Client: My target is a PhnB-like domain-containing protein from Bacillota, possibly just one domain of it: MKKLIPYLTTDHCKEAVDYYHAIFGGEIKNFQMSDGIPGFEQYPNKVLHAEIVINENLTLYLNDIFQTPVTEGNSVILGLEFDSEEEITNIYTALAEEGTIEMELQEAFWGAVHAKVVDKFGFSWELNWEK

My starting binder is this nanobody: QVQLQESGGGLVQAGGSLRLSCAASGTDLRGVLMGWYRQAPGKERELVAGILPTGNTFYADSVKSRFTISRDNAKNTVYLQMNSLKPEDTAVYYCAALNVRSGDALYWGQGTQVTVSS

In silico complex, binder last:
């Protein structure tokens, strides 16, 4: 095994790519749109595949919904470990905007700075920084 | 080199069913959007069904609920189950492949004829 890569499927996926790129930074790669592909005229502006390569340990894949809606659940949480208070605070603030805060950014009983957020696209994040 | 080979076409009475197969070689189907297109005489080739690498499917309105696309990655094969066939479904059916991760050009099979008699 080499990497675990979350594959995020969401409606309005082009907006989601820009949103996560603005929050996490990194490089957008292998970005493939439906536009210009024969037969896809009824699916304009759909993301067939996108990659956000944030660093050597973190890559996100994304694609769009075409016909079948996704079911949002609570069984998967994406965990992020941070290097600094500044980094976790900035990412928390950005993910919490238009999202749902399940646990505000705070010092947890085990001594880490911690938060739980559902973002505007419905994905669940757990943010942790060990001092 | 990616090669696509369709099979399963033929003559069928209206209301009948056919199952088309598309065997892929020269690549595996992971990372590949697979589609079925059809072309009736004198008409433009049209997309009738597609399946993303993630398994999401989509259909043209004219075939929705009658046709089902599926894939078997172990056999490197994609299928089109065609039920409740109508004379207007008569066309050459083409399998197509697009690798959405690499941005390769769209690859086409040679086609298989489907003829639905009234």
């Amino acid at each position: 095994m080499k990497k675990l890569i979350p594959y995020l499927t969401t409606d309005h996926c082009k907006e989601a790519v820009d949103y996560y790129h603005a929050i996490f930074g990194g490089e957008i790669k292998n970005f493939q749109m439906s536009d210009g592909i024969p037969g896809f005229e009824q699916y304009p502006n759909k993301v067939l595949h996108a990659e956000i390569v944030i660093n050597e340990n973190l890559t996100l894949y994304l694609n769009d919904i075409f016909q079948t809606p996704v079911t949002e659940g609570n069984s998967v949480i994406l965990g992020l470990e941070f290097d600094s208070e500044e980094e976790i605070t900035n990412i928390y603030t950005a993910l919490a905007e238009e999202g749902t805060i399940e646990m505000e950014l705070q010092e947890a009983f085990w001594g880490a700075v911690h938060a739980k957020v559902v973002d505007k696209f419905g994905f669940s994040w757990e943010l942790n920084w060990e001092k | 080199q990616v090669q696509l080979q369709e099979s399963g076409g033929g003559l069928v009475q209206a209301g009948g069913s056919l199952r088309l197969s598309c065997a892929a070689s020269g690549t595996d189907l992971r990372g590949v959007l697979m589609g079925w297109y059809r072309q009736a005489p004198g008409k433009e080739r049209e997309l009738v069904a597609g399946i993303l690498p993630t398994g999401n499917t989509f259909y043209a309105d004219s075939v929705k609920s009658r046709f089902t696309i599926s894939r078997d990655n172990a056999k490197n094969t994609v299928y089109l189950q065609m039920n409740s066939l109508k004379p207007e479904d008569t066309a050459v059916y083409y399998c197509a492949a697009l690798n959405v991760r690499s941005g390769d050009a769209l690859y086409w099979g040679q086609g298989t004829q489907v003829t639905v008699s009234s």

How does it sit?

Consultant: All structures and binding changes here are computed, not measured. Numbering runs sequentially along each chain, not by an antibody scheme.

The binder's Leu33, Tyr37, Leu47, Leu98 and Leu106 gather around the target's loop from Ile37 to Phe40. In CDR2, Phe58 lies against the target's Phe40, Tyr43, Phe66 and Gln67, while Thr54 hydrogen-bonds to target Asn63. In CDR3, Val100 and Arg101 meet target His49.

Client: The binder's Pro53, in CDR2, has no lasting target contact. How would you categorise P53I?

Consultant: Affinity-enhancing, by prediction, so this variant becomes the parent, the design we build on. Ile53 reaches the target's Tyr7 and His49, and binder Val100 gains target Gln32. A branched hydrocarbon probably fills space beside those rings that proline leaves empty.

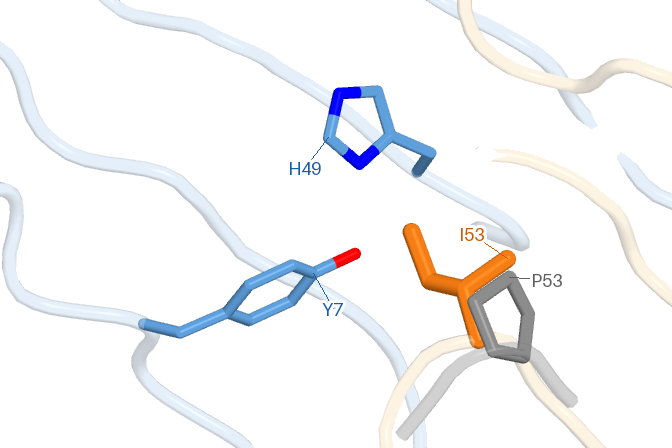
P53I near target Tyr7 and His49, with the old side chain gray, the new one orange and target residues blue. Throughout, dashed lines are the polar contacts of just the one model drawn; the text counts only contacts that most of the models share.

Client: In CDR3, Gly103 only grazes target Gln32, and Asp104 holds nothing steadily. Is the binder weaker or stronger with G103D and D104K?

Consultant: Stronger in the prediction, and both carry forward. Asp103 makes no stable contact, while Lys104 rests against target Asn30 and hydrogen-bonds to the backbone of target Phe31. Lysine's reach may outweigh contacts lost elsewhere, including Ile53's with target Tyr7, but neither substitution is tested alone.

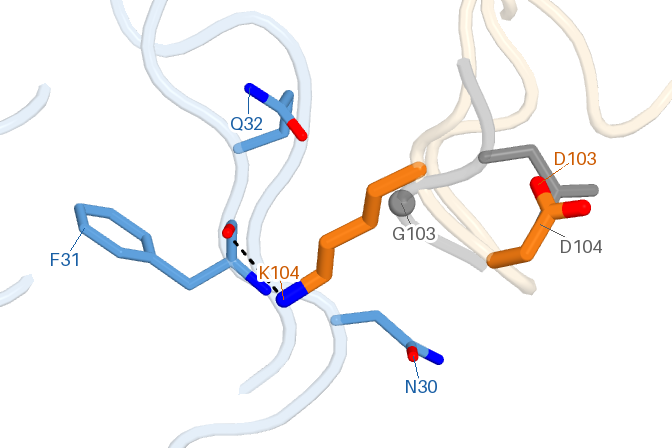
G103D and D104K with target Asn30, Phe31 and Gln32.

Client: Leu52 in CDR2 leans on target Phe66. After L52K, how well does the binder bind?

Consultant: Far less well, it is predicted, so the parent stays. Lys52 keeps Phe66 and hydrogen-bonds to the target's Asn63 and Asp64 backbone, but binder Thr54 loses its own bond to Asn63. The new bonds probably cannot repay the cost of drawing a charge out of water.

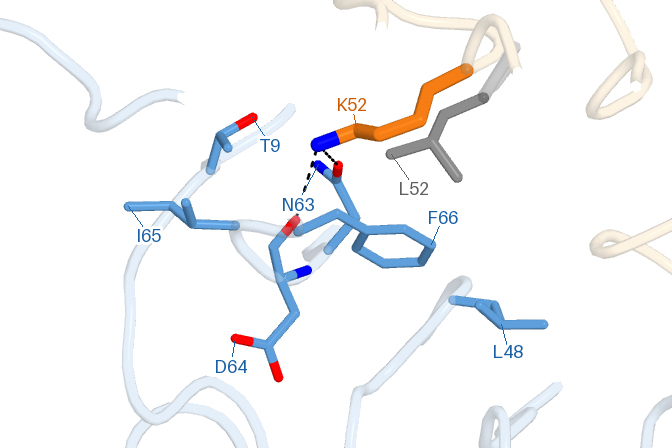
L52K among target residues including Asn63, Asp64 and Phe66.

Client: Can I order L52N with Y59D without worrying about losing binding? Besides Leu52's contact with target Phe66, Tyr59's backbone hydrogen-bonds to target Gln67.

Consultant: No, predicted binding drops sharply. Asn52 loses Phe66, although Asp59 adds hydrogen bonds with the target's Tyr43 and Gln67. Giving up nonpolar packing is a plausible cause, but the two effects cannot be separated.

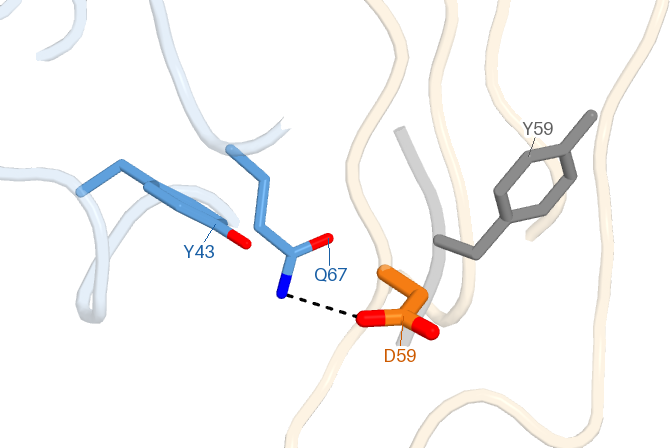
Y59D beside target Tyr43 and Gln67.

Client: The parent's Ile53 touches target His49. Is I53F harmful or helpful to the complex?

Consultant: Harmful, as modelled. Phe53 contacts both Tyr7 and His49 of the target, but binder Arg101 loses His49. The larger ring may crowd a spot that isoleucine fits.

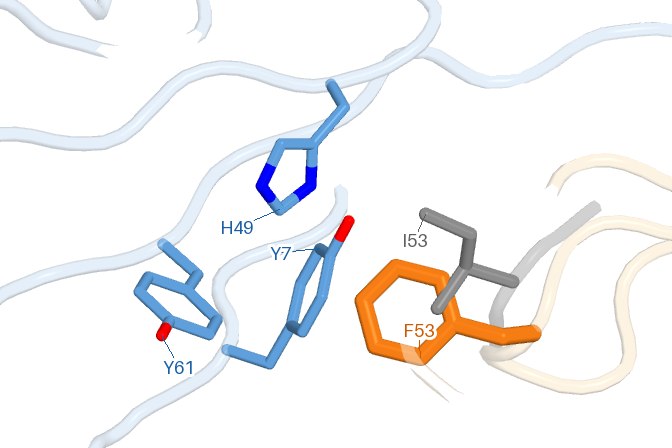
I53F with target Tyr7, His49 and Tyr61.

Client: Val100 in CDR3 sits against the target's Gln32 and His49. Which category does V100T fall into?

Consultant: Affinity-neutral, by prediction, so we keep valine. Thr100 retains Gln32 and lets go of His49, while binder Lys104 picks up Gln32. Threonine's similar shape probably makes it an adequate stand-in.

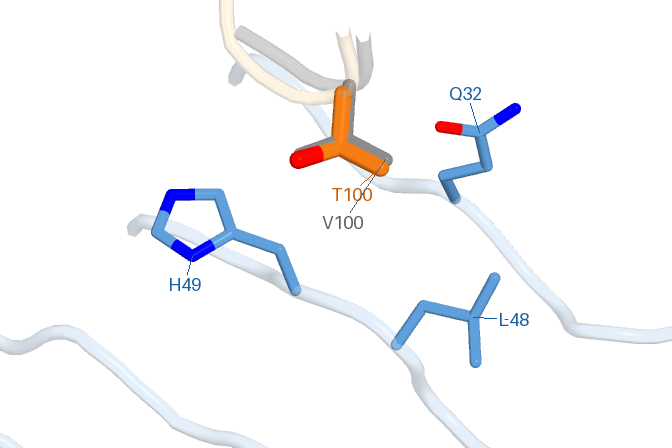
V100T near target Gln32, Leu48 and His49.

Client: Thr57 in CDR2 just brushes the target's Gln67 and Thr68. Weaker or stronger with T57V?

Consultant: Neither, in the model, and the parent is unchanged. Val57 is equally peripheral, so the hydroxyl seems to matter little.

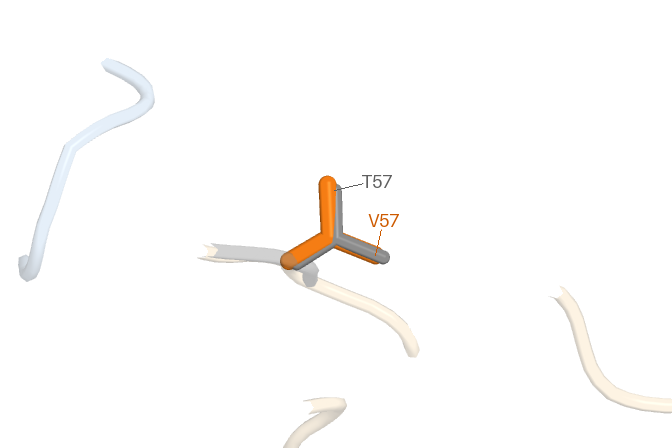
T57V, with no target residue close enough to draw.

Client: Tyr59 has its backbone bond to target Gln67, and CDR3's Leu106 covers target Pro38. How well does a variant with Y59W and L106H bind?

Consultant: Much less well than the parent, by prediction. Trp59 keeps that bond, lies against Gln67 and adds a backbone bond to target Tyr43, but His106 hardly reaches Pro38. Losing the nonpolar cover on proline may be costly, though either substitution could be responsible.

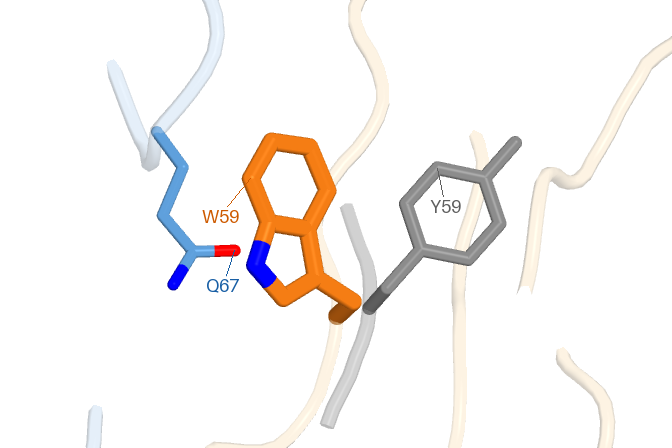
Y59W beside target Gln67.

Client: In the parent, Arg101 touches the target's His49 and Tyr61, hydrogen-bonds to Tyr61 and forms a salt bridge with Glu51. Tyr59 still bonds to target Gln67. Can I order Y59F with R101Y and keep binding?

Consultant: No, a large drop is expected. Phe59 keeps the backbone bond and adds one to target Tyr43, but Tyr101 only skims the target. I suspect the lost salt bridge, without being able to clear Y59F.

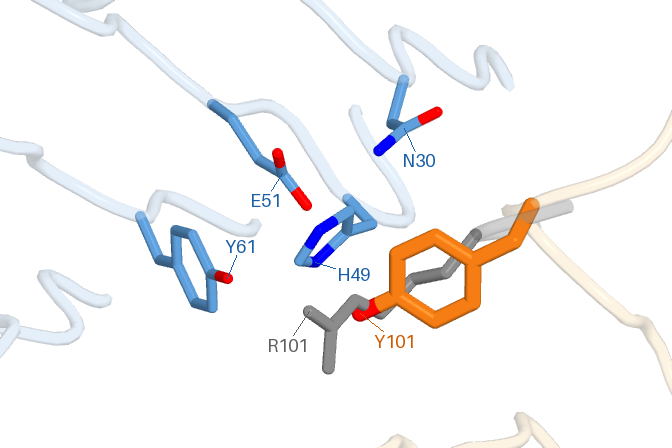
R101Y with target Asn30, His49, Glu51 and Tyr61.

Client: Leu52 rests on target Phe66, and Lys104 engages the target's Asn30 and Phe31. Are L52H and K104I together harmful or helpful?

Consultant: Harmful, the prediction says. His52 trades Phe66 for hydrogen bonds to the target's Asn63 and Leu48 backbone, and binder Thr54 again loses Asn63. Ile104 touches only target Gln32. Both changes remove existing contacts, so either may contribute.

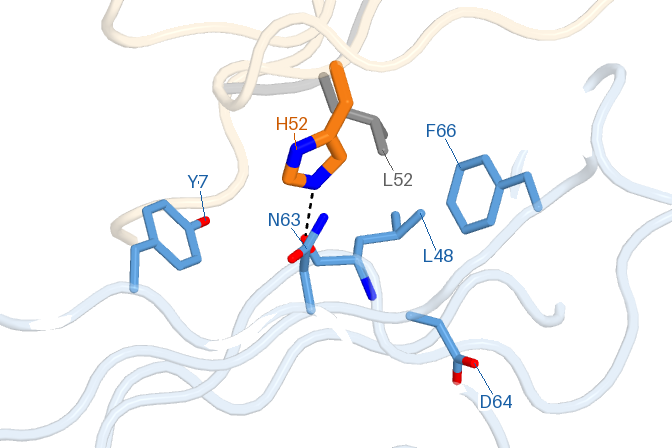
L52H among target residues including Leu48, Asn63 and Phe66.

Client: Leu33 in CDR1 contacts the target's Phe40 and Leu48. How do you categorise L33I?

Consultant: Predicted to be affinity-enhancing, making this the new parent. Ile33 keeps only Leu48, while binder Ile53 regains target Tyr7. The different branching may let the loops settle better, but the contacts alone do not explain the gain.

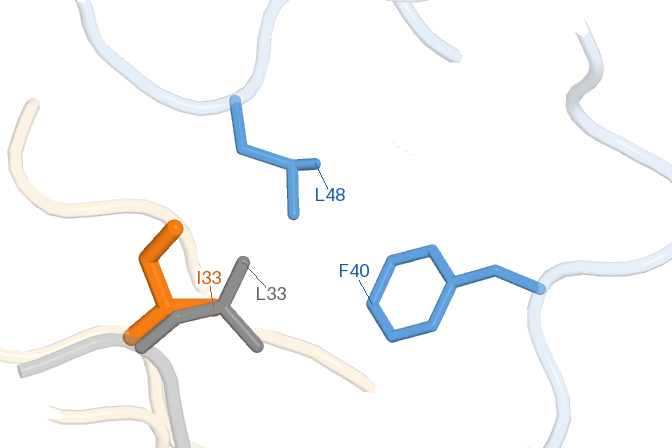
L33I beside target Phe40 and Leu48.

Client: Arg101 pairs with target Glu51 and meets target His49 and Tyr61. Weaker or stronger with R101H?

Consultant: Weaker, as computed. His101 still touches both rings and hydrogen-bonds to Glu51, but the salt bridge and the bond to Tyr61 are gone. Shorter and mostly uncharged, histidine is probably a poorer partner for the carboxylate.

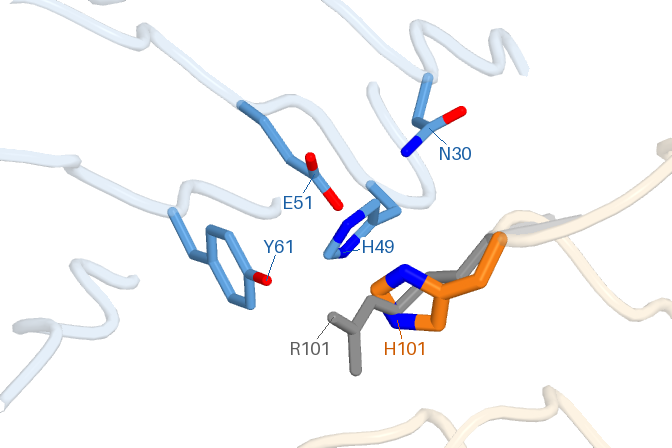
R101H with target Asn30, His49, Glu51 and Tyr61.

Client: Ser102 in CDR3 makes no consistent target contact. After S102E, how well does the binder bind?

Consultant: About as well as before, by prediction, so serine stays. Glu102 finds no partner either, and its charge presumably remains in water.

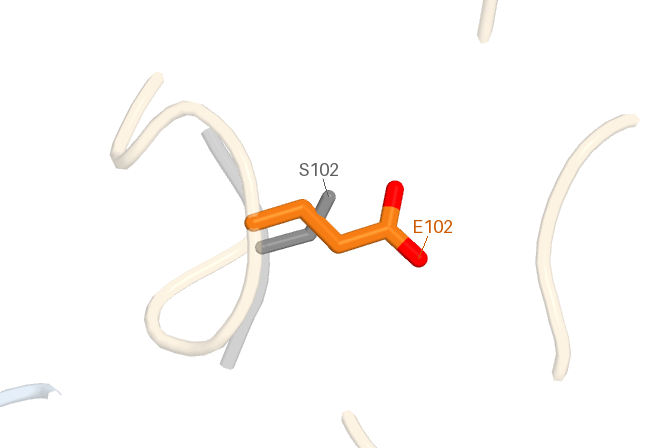
S102E, with no target residue near enough to show.

Client: Phe58 meets the target's Phe40, Tyr43, Phe66 and Gln67. Can I order F58I without losing binding?

Consultant: Yes, predicted binding holds steady, though we keep the parent. Ile58 reaches the same residues, suggesting that this patch needs nonpolar bulk and can do without a ring.

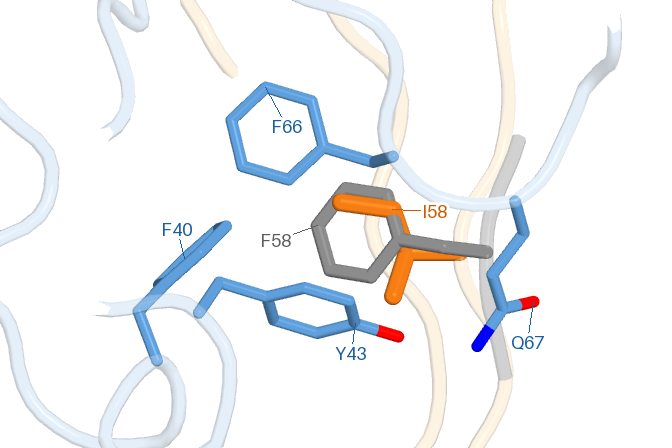
F58I with target Phe40, Tyr43, Phe66 and Gln67.

Client: Asn56 in CDR2 has only a glancing contact with target Thr9. Is N56L harmful or helpful?

Consultant: Harmful, in the model. Leu56 is just as loosely engaged, so the contacts offer no explanation. Asparagine may better suit the loop's shape or its exposure to water.

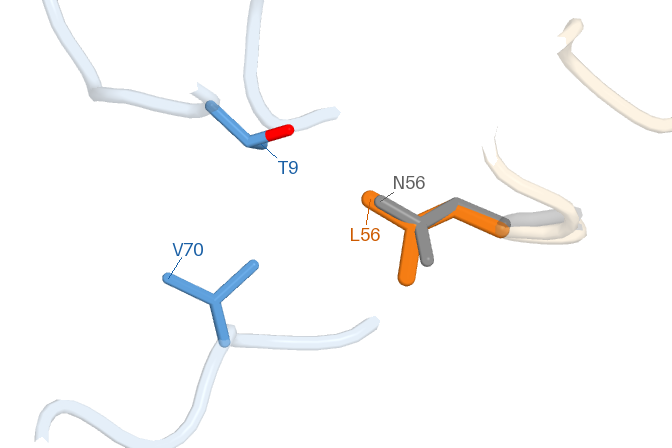
N56L near target Thr9 and Val70.

Client: And the category for N56L with R101S, replacing both that asparagine near target Thr9 and the arginine paired with target Glu51?

Consultant: Strongly affinity-reducing, by prediction. Leu56 remains marginal, and Ser101 loses the target's His49, Glu51 and Tyr61. The drop exceeds that for N56L alone, which points to an added cost from removing arginine.

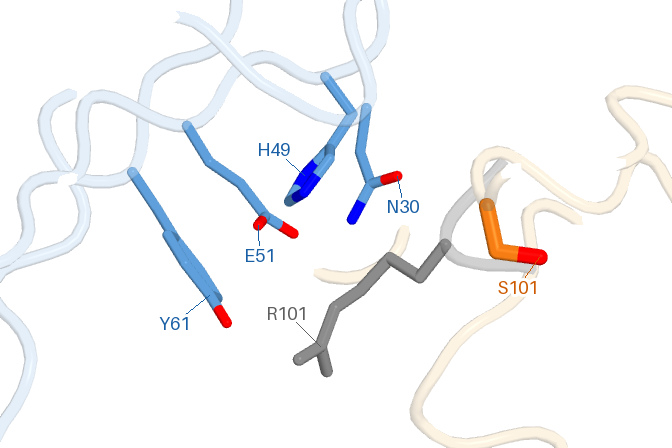
R101S with target Asn30, His49, Glu51 and Tyr61.

Client: Which design comes out best overall?

Consultant: The one carrying L33I, P53I, G103D and D104K. Its interface is confidently modelled, and it is predicted to bind far better than the start: QVQLQESGGGLVQAGGSLRLSCAASGTDLRGVIMGWYRQAPGKERELVAGILITGNTFYADSVKSRFTISRDNAKNTVYLQMNSLKPEDTAVYYCAALNVRSDKALYWGQGTQVTVSS

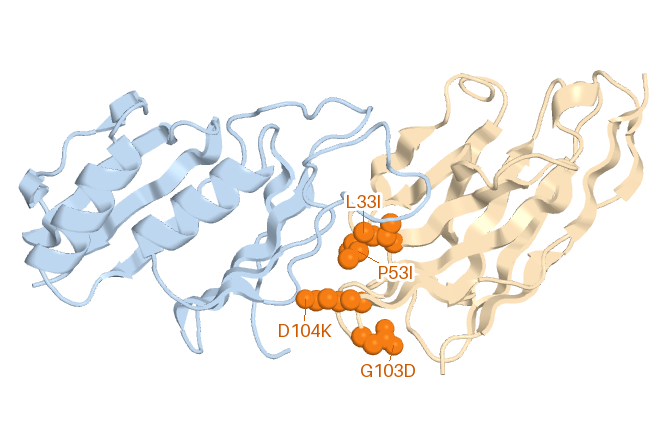
The whole final complex, with the target pale blue, the binder pale orange and side chains that differ from the start as orange spheres.

Client: So what does this target want from a binder?

Consultant: The predictions favor branched nonpolar side chains in the binder: Ile33 against target Leu48, Leu52 against target Phe66, and Ile53 against target Tyr7 and His49. Phenylalanine or isoleucine serves at binder position 58, on the target's aromatic patch. Binder Tyr37, Leu47 and Leu106 hold the target's loop around Pro38, and Thr54 bonds to target Asn63.

They also favor long, positive side chains in CDR3: Arg101 for target Glu51 and Tyr61, and Lys104, introduced together with Asp103, beside target Asn30. Binder positions 57, 100 and 102 tolerate the substitutions tried.

In the binder, they argue against charged or polar residues at 52, phenylalanine at 53, leucine at 56 and replacing Arg101. Tyr59 is safest left alone, although its substitutions are never tested singly. Extra hydrogen bonds are no guarantee, since several variants add them and are still predicted to bind less well.